# Changing a nanobody against a PqqD family protein

The surface this nanobody covers has two parts. On one side, helices present a hydrophobic patch bordered by polar and charged side chains. On the other, strands offer an exposed phenylalanine and backbone groups available for hydrogen bonding. The surface belongs to a PqqD family protein from Pseudomonadota, and the sequence used here may be just one domain of it.

Target: MPEEKLQRSKDLLGAAVGEEFLMMSIEKGSYFSLNSVGARIWELLENPLTVGELVIRLAEEYDVSPDTCRNEVETFLTALRERGMLN

Starting nanobody: QVQLVESGGGLVQTGDSLRLSCAASGRTISNYNMGWFRQAPGKERELVAAITRRGRSTYYADFAKGRFTISRDNAKNMLYLRMSSLKPEDTAVYYCAALPGFIESYSADEYDYWGQGTQVTVSS

Folding the sequences together gives this model.
């Protein structure tokens, strides 16, 4: 995995709603939400982290194997990039 | 990339039942929330039903409640829609769609991967 740090894009429209996070997809002109796990990942990325650092933290918090966690996290991160949410 | 292929459509009569299948390849659908959408001629694509990646939670449009059942089999990489008590108003192309886990939406614009659709025609 690359050693690059994941960094949140600055030009986003979103707000916390309970344990979830509501977002507007500017490019698609629609709304979506991050569920509690997605919102937690988004919160952790307030400070840049590598994918490896993120996976370690989440695997411990959710008591799941690192390999399973990485697979799910990378799928999610790809979706964030496609929505312009990560640099 | 996830590739999705729907099957099971056809011509049926009012009151009949039909089961649609969606076969996924390229990646396992276990990381994806899944949905069935439909589009009738001259209308926008609309959500029929959605199911979370683990299958623990489902959502149904009002017209589908009590008549349609969404299900998934992650081991077989399959999504299903059982439709009963079919009406002419259910005539449409039905699409299977995928949205990565941790992201939730009922809007067609937010789903990232789509099948080519299967036609369901319900005669009077």
């Amino acid at each position: 995995m690359p050693e690059e740090k994941l960094q949140r894009s600055k030009d986003l429209l979103g707000a916390a709603v309970g344990e979830e996070f509501l977002m507007m997809s500017i490019e698609k002109g629609s709304y979506f939400s991050l569920n509690s796990v997605g919102a937690r990942i988004w919160e952790l990325l307030e400070n840049p982290l590598t994918v490896g650092e993120l996976v370690i933290r989440l695997a411990e918090e959710y008591d799941v194997s690192p390999d399973t966690c990485r697979n799910e996290v990378e799928t999610f991160l790809t979706a964030l990039r496609e929505r312009g949410m990560l640099n | 990339q996830v590739q999705l292929v729907e099957s099971g459509g056809g011509l049926v009569q009012t009151g009949d039942s039909l089961r649609l299948s969606c076969a996924a390849s390229g990646r396992t659908i276990s990381n994806y929330n899944m949905g069935w959408f439909r589009q009738a001629p001259g209308k926008e694509r609309e959500l029929v039903a959605a199911i979370t990646r683990r299958g623990r939670s489902t959502y149904y449009a009002d017209f589908a409640k009590g008549r349609f059942t969404i299900s998934r089999d992650n081991a077989k990489n399959m999504l299903y829609l059982r439709m009963s008590s079919l009406k002419p108003e259910d005539t449409a192309v039905y699409y299977c769609a995928a949205l990565p886990g941790f992201i939730e939406s009922y809007s067609a614009d937010e789903y990232d991967y789509w099948g080519q659709g299967t036609q369901v025609t319900v005669s009077s």

Every structure and outcome here is computed rather than measured, so any statement about binding is a prediction drawn from a modelled interface. Residues are numbered sequentially along each chain, without an antibody numbering scheme.

At the start, the binder's CDR1 and CDR2 loops meet the target helix carrying Glu72 and Thr75, while CDR3 reaches across both helices and strands. A script chooses the changes. Each variant is made from the current lead, the best design so far, and compared with it.

## F102S

With serine replacing Phe102 in CDR3, the modelled interface deteriorates sharply. The phenylalanine lies against the target's Asn35, Val37, Gly38, Ile41, Glu72 and Phe76, and its backbone hydrogen-bonds to that of Asn35. The variant has no reliable placement on the target. A small, polar serine would presumably leave this largely hydrophobic patch unfilled.

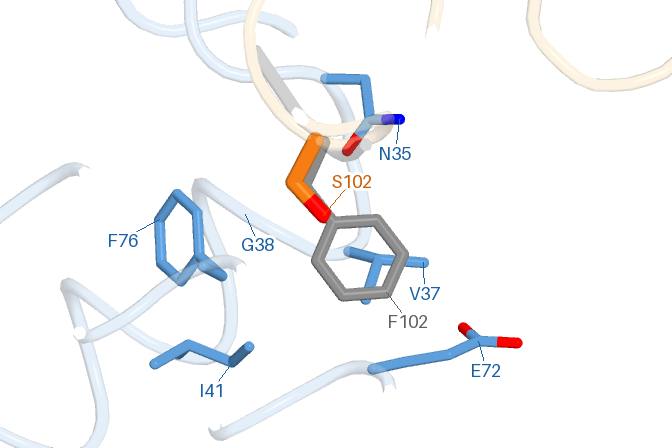
F102S, with the old side chain in gray, the new one in orange, and target residues including Val37, Ile41 and Phe76 in blue. Each close-up shows one of several predicted models, with close polar atoms joined by dashes; the discussion ignores those that don't recur across predictions.

## E104W

Tryptophan at CDR3 position 104 also brings a large deterioration. The binder's Glu104 sits near the target's Glu20, a pairing of like charges, and makes a backbone hydrogen bond with the target's Ser33. Removing the charge might seem attractive, but the variant finds no dependable pose. The bulky ring may be hard to fit while keeping the backbones paired.

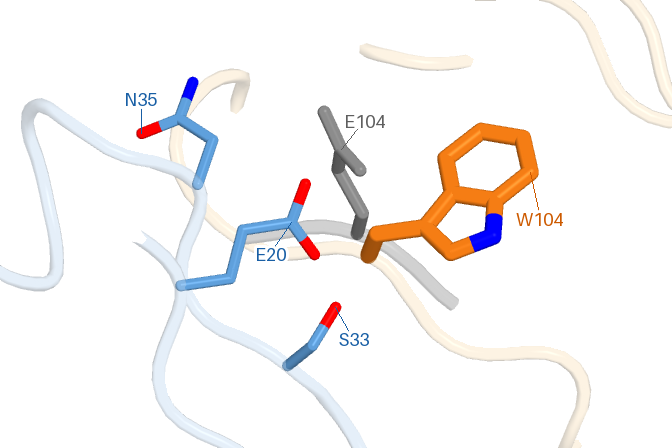
E104W beside the target's Glu20, Ser33 and Asn35.

## N31T

Changing Asn31 to threonine in CDR1 leaves the modelled interface about level. Asparagine hydrogen-bonds to the target's Asn71 and Thr75 and rests against Glu72 and Thr75. Threonine keeps the bond to Thr75 and those packing contacts, but now packs against Asn71 without bonding to it. The trade appears even, and the starting design remains the current lead.

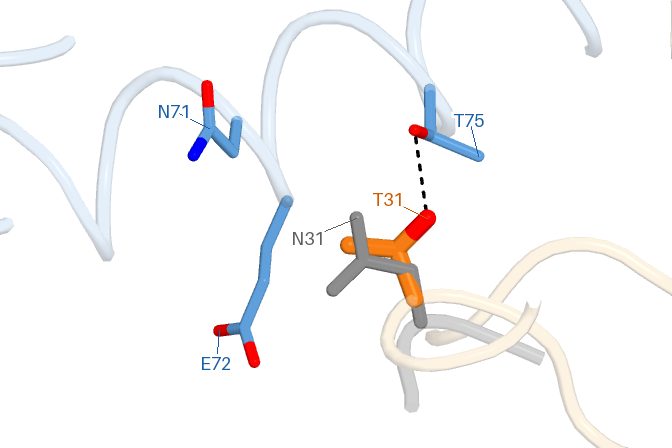
N31T with the target's Asn71, Glu72 and Thr75.

## E110F

The modelled interface deteriorates when phenylalanine replaces Glu110 in CDR3. The glutamate forms a salt bridge with the target's Arg83, hydrogen-bonds to Ser30, and lies against Ser30 and Phe32. The new ring spreads over the target's Ser25, Lys28, Ser30, Tyr31 and Phe32. It keeps a backbone hydrogen bond to Arg83 but gives up the salt bridge and the Ser30 bond.

Elsewhere, the binder's Ser105 loses its hold on the target's Tyr31 and Phe32, and the binder's Pro100 comes away from Thr75. Broader packing apparently cannot repay the lost polar interactions and the disturbance along the loop.

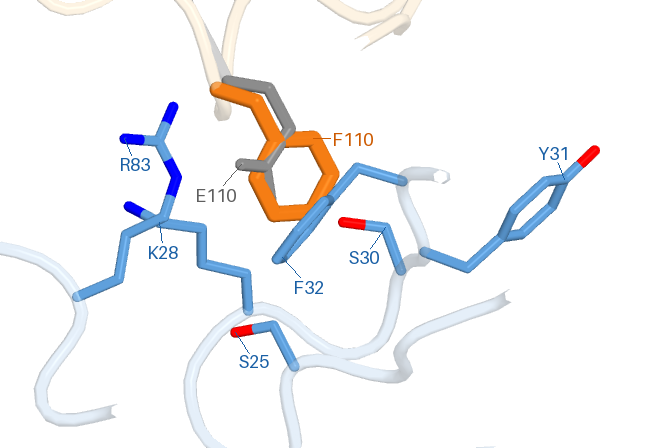
E110F among the target's Ser25, Lys28, Ser30, Tyr31, Phe32 and Arg83.

## S105Y

Putting tyrosine at CDR3 position 105 makes the modelled interface deteriorate severely. The binder's Ser105 tucks against the target's Phe32 and hydrogen-bonds to the backbone of the target's Tyr31. The variant cannot be placed with confidence. A serine bonded to the backbone sits close to the strand, and there is probably too little room for a ring.

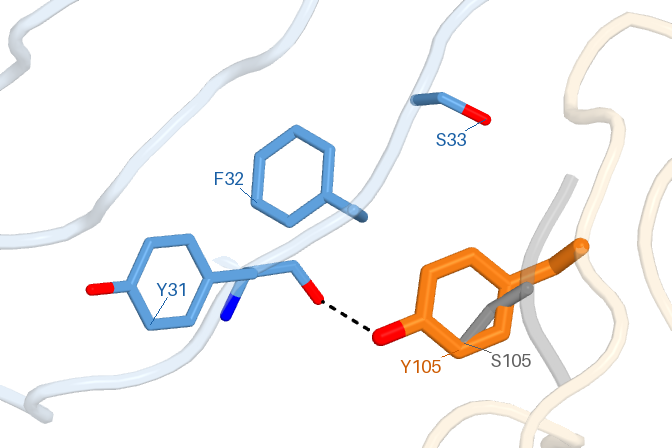
S105Y next to the target's Tyr31, Phe32 and Ser33.

## I103D

Aspartate in place of Ile103 causes the modelled interface to deteriorate. This CDR3 isoleucine touches the target's Phe32 and Phe76, linking the strand side of the site to the helical side. Aspartate makes no consistent contact with the target, and the nanobody adopts a different pose. A carboxylate is costly to take out of water, which likely makes it a poor partner for these aromatic rings.

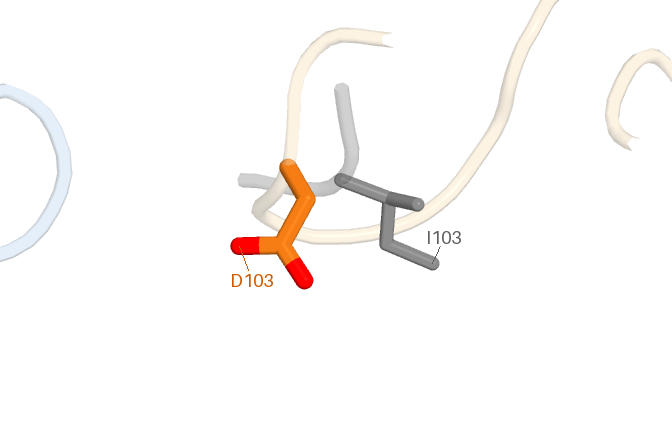
I103D, with the old binder laid onto the new pose and no target residue near enough to draw.

## P100A

With alanine replacing Pro100 in CDR3, the modelled interface improves greatly. Proline rests on the target's Thr75 and Ala79, whereas alanine touches only Thr75, so the contacts do not explain the gain. Possibly the smaller side chain, or a backbone freed from proline's ring, lets the loop settle more comfortably against the helix. P100A is carried forward in the current lead.

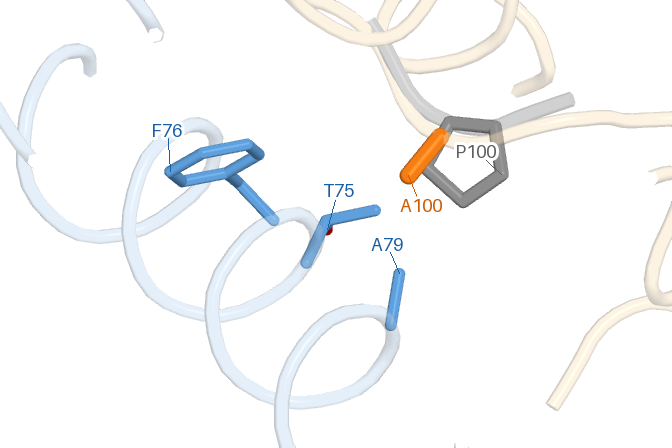
P100A against the target's Thr75, Phe76 and Ala79.

## L99D

Aspartate at the neighbouring CDR3 position, 99, produces a steep deterioration. The binder's Leu99 only grazes the target's Arg83. An acid could in principle pair with that arginine, but no credible pose emerges. So faint a contact says little about the loss, though the leucine may help support the shape of CDR3.

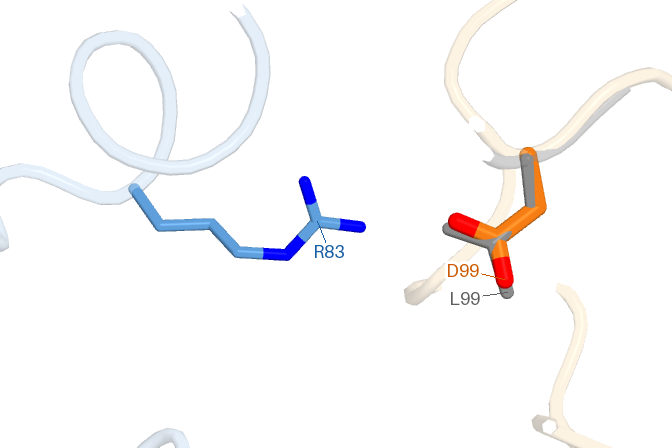
L99D near the target's Arg83, with the variant laid onto the earlier design's pose.

## F102M

Methionine at position 102 makes the modelled interface deteriorate. Like the binder's phenylalanine, it reaches the target's Val37, Gly38, Ile41, Glu72 and Phe76 and keeps the backbone bond with Asn35. Packing against Asn35 disappears, as does the hydrogen bond from the binder's Asn31 to the target's Thr75. Methionine is suitably hydrophobic, but its slender, flexible chain may fill the patch less snugly than a ring.

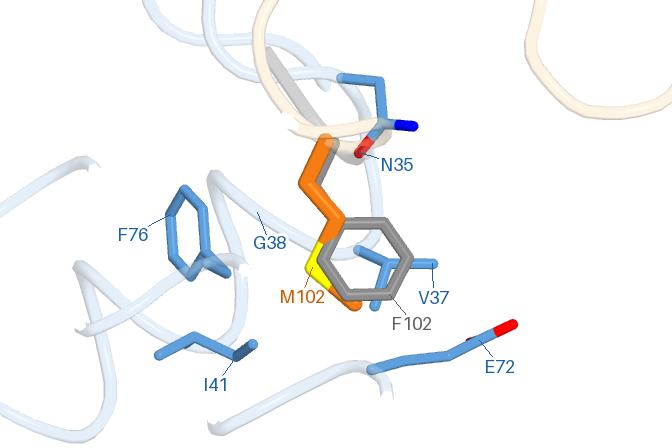
F102M with the target's Asn35, Val37, Gly38, Ile41, Glu72 and Phe76.

## S105F

When the binder's Ser105 becomes phenylalanine, the modelled interface deteriorates heavily. Serine's close fit against the target's Tyr31 backbone and Phe32 gives way to a complex with no trustworthy pose. Tyrosine fared the same way, which points to their shared bulk as the likely problem.

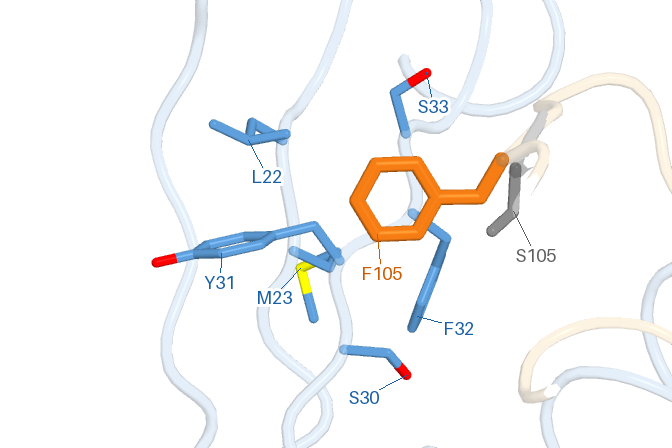
S105F laid onto the earlier design's pose, near target residues including Ser30, Tyr31, Phe32 and Ser33.

## F102R

A large deterioration follows the change of the binder's Phe102 to arginine. The target's Glu72 offers an opposite charge at the edge of the site, yet the model settles on no convincing arrangement. The phenylalanine's partners also include the target's Val37, Ile41 and Phe76, and burying a charged group among them is probably too expensive.

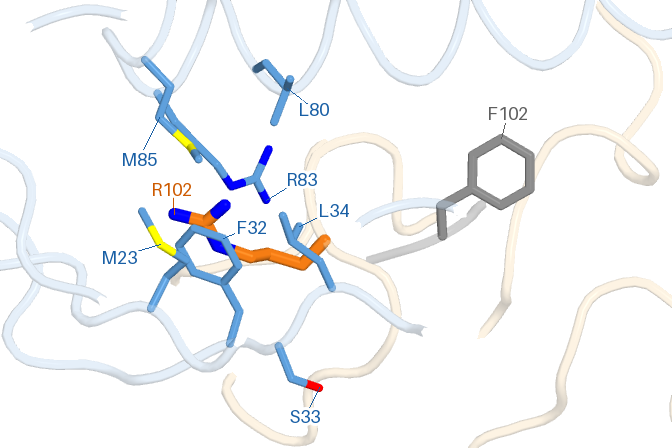
F102R laid onto the earlier design's pose, with target residues including Phe32, Leu34, Leu80 and Arg83.

## F102L

Leucine at position 102 leaves the modelled interface essentially unchanged. It keeps the backbone bond to the target's Asn35 and packs against Asn35, Val37, Gly38, Glu72 and Phe76, though it no longer reaches Ile41. An aromatic ring therefore seems dispensable if the replacement is hydrophobic and well shaped.

The binder's Asn31 again loses its bond to the target's Thr75, so that loss alone is unlikely to explain the methionine result. The current lead keeps Phe102.

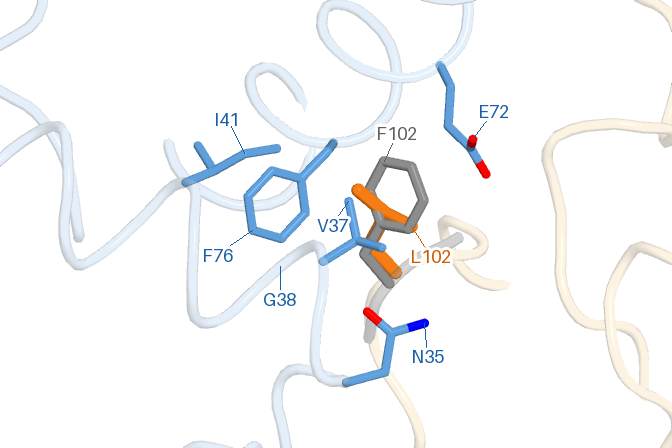
F102L with the target's Asn35, Val37, Gly38, Ile41, Glu72 and Phe76.

## D109E

Lengthening Asp109 to glutamate in CDR3 makes no real difference to the modelled interface. Aspartate just brushes the target's Lys28 and Ser30. Glutamate packs against Lys28, with a backbone hydrogen bond to it as well. These contacts lie at the rim of the site, where exposure to water may limit their value. The change is not kept.

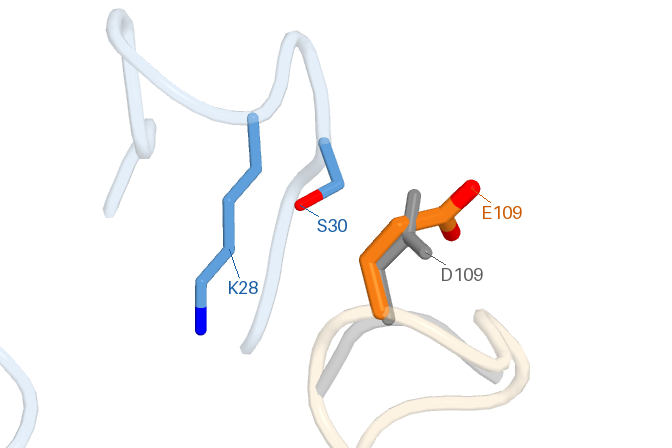
D109E beside the target's Lys28 and Ser30.

## A100T

The modelled interface deteriorates with threonine in place of the binder's Ala100. Alanine touches the target's Thr75, and threonine adds Phe76. Other contacts appear too: the binder's Arg27 bonds to the target's Thr75, Gly101 makes a backbone bond to Asn35, and Ile103 reaches Leu34. The binder's Glu104 also moves away from the target's Glu20.

Against those gains, the binder's Asn31 loses both its hydrogen bond and its packing with Thr75. The branched side chain may shift how the loops sit on the helix. Since alanine also outdoes proline, this position seems to prefer a small residue.

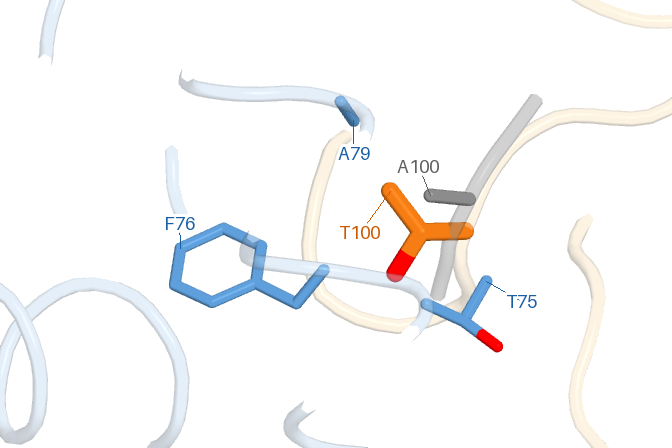
A100T against the target's Thr75, Phe76 and Ala79.

## S105A

Trimming the binder's Ser105 to alanine holds the modelled interface about steady. Alanine still packs against the target's Phe32, but has no hydroxyl to bond with the Tyr31 backbone. Together with the aromatic variants, this suggests that small size matters more here than the hydrogen bond. Serine stays in the current lead.

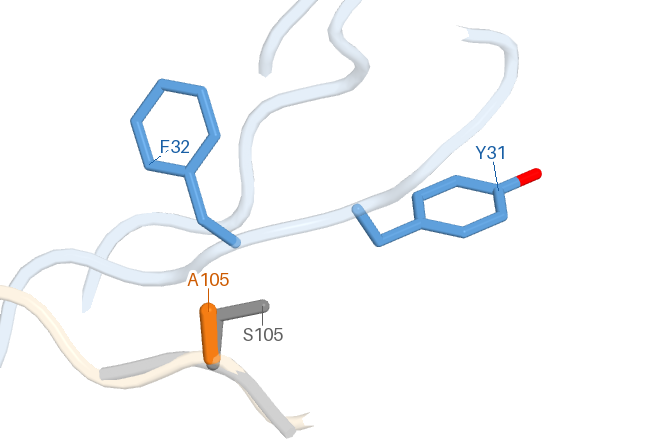
S105A next to the target's Tyr31 and Phe32.

## F102I

With isoleucine at position 102, the modelled interface deteriorates drastically. The binder's phenylalanine covers the patch around the target's Val37, Gly38 and Phe76, but this variant yields no reliable pose. Its isomer leucine is tolerated, so hydrophobicity cannot be the whole story. Isoleucine branches right beside the backbone, which may crowd the surface or hinder the backbone pairing with the target's Asn35.

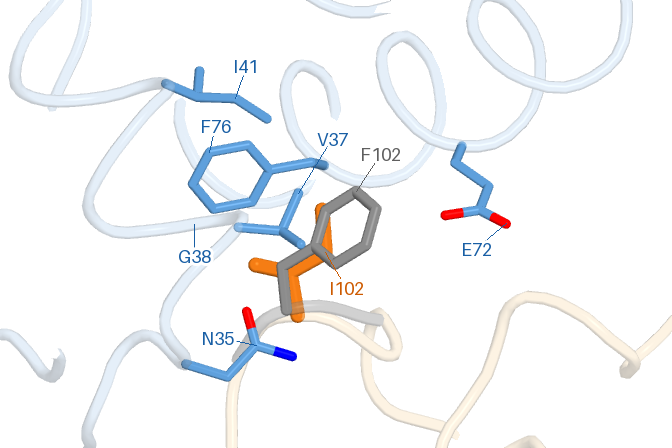
F102I with the target's Asn35, Val37, Gly38, Ile41, Glu72 and Phe76.

## N31T

Threonine at CDR1 position 31, now alongside Ala100, improves the modelled interface. In the current lead, the binder's Asn31 contacts the target's Glu72 and Thr75 but no longer bonds to Asn71. Threonine preserves those contacts, including the hydrogen bond to Thr75, and adds packing against Asn71. In CDR2, the binder's Arg54 also gains a salt bridge with Glu72.

The same change was neutral in the starting design, where it cost a hydrogen bond to Asn71. Here there is no such bond to lose, which may help explain the difference. The change is kept.

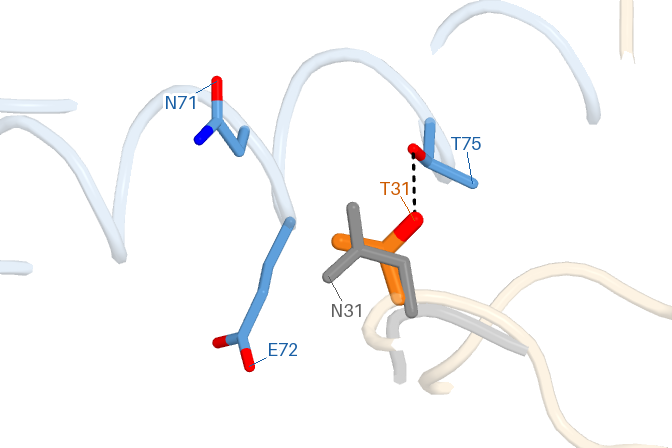
N31T with the target's Asn71, Glu72 and Thr75.

## The resulting design

The best design overall is N31T/P100A. Its modelled interface is confidently predicted and greatly improved over the start.

Final nanobody: QVQLVESGGGLVQTGDSLRLSCAASGRTISTYNMGWFRQAPGKERELVAAITRRGRSTYYADFAKGRFTISRDNAKNMLYLRMSSLKPEDTAVYYCAALAGFIESYSADEYDYWGQGTQVTVSS

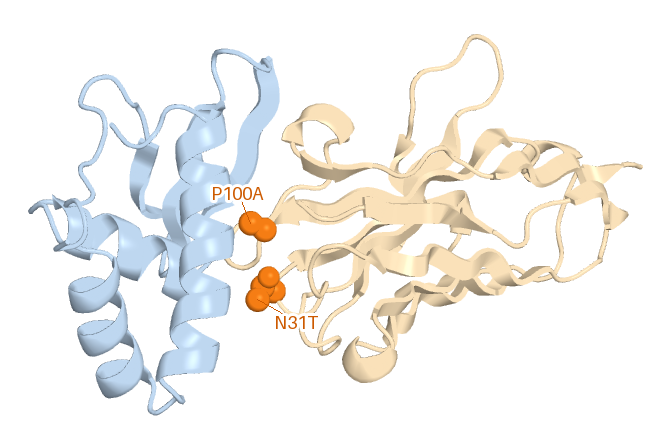
The whole final complex, with the target in pale blue, the binder in pale orange, and the side chains changed by N31T/P100A as orange spheres.

## What this target wants from a binder

The predictions favor a hydrophobic core supplied by CDR3. Binder position 102 does best with phenylalanine or leucine over the target's Val37, Gly38 and Phe76. Methionine is poorer, and serine, arginine and isoleucine are much poorer. Next door, Ile103 spans the target's Phe32 and Phe76, where aspartate is disfavored. Backbone bonds from binder positions 102 and 104 to the target's Asn35 and Ser33 frame this core.

On either side, the models prefer small residues: alanine at binder position 100, facing the target's Thr75, and serine or alanine at 105, against Phe32. With Ala100 in place, threonine is favored at binder position 31, where it both packs on the helix and hydrogen-bonds to it.

Around the edge, the best model pairs opposite charges. The binder's Arg53 and Arg54 meet the target's Glu72, Glu110 meets Arg83, and Asp112 meets Lys28 and Arg83. Of these, only Glu110 was varied, and it outperforms phenylalanine. The predictions argue against bulky aromatics at binder positions 104, 105 and 110, and against replacing Leu99 with aspartate, even though that leucine hardly reaches the target.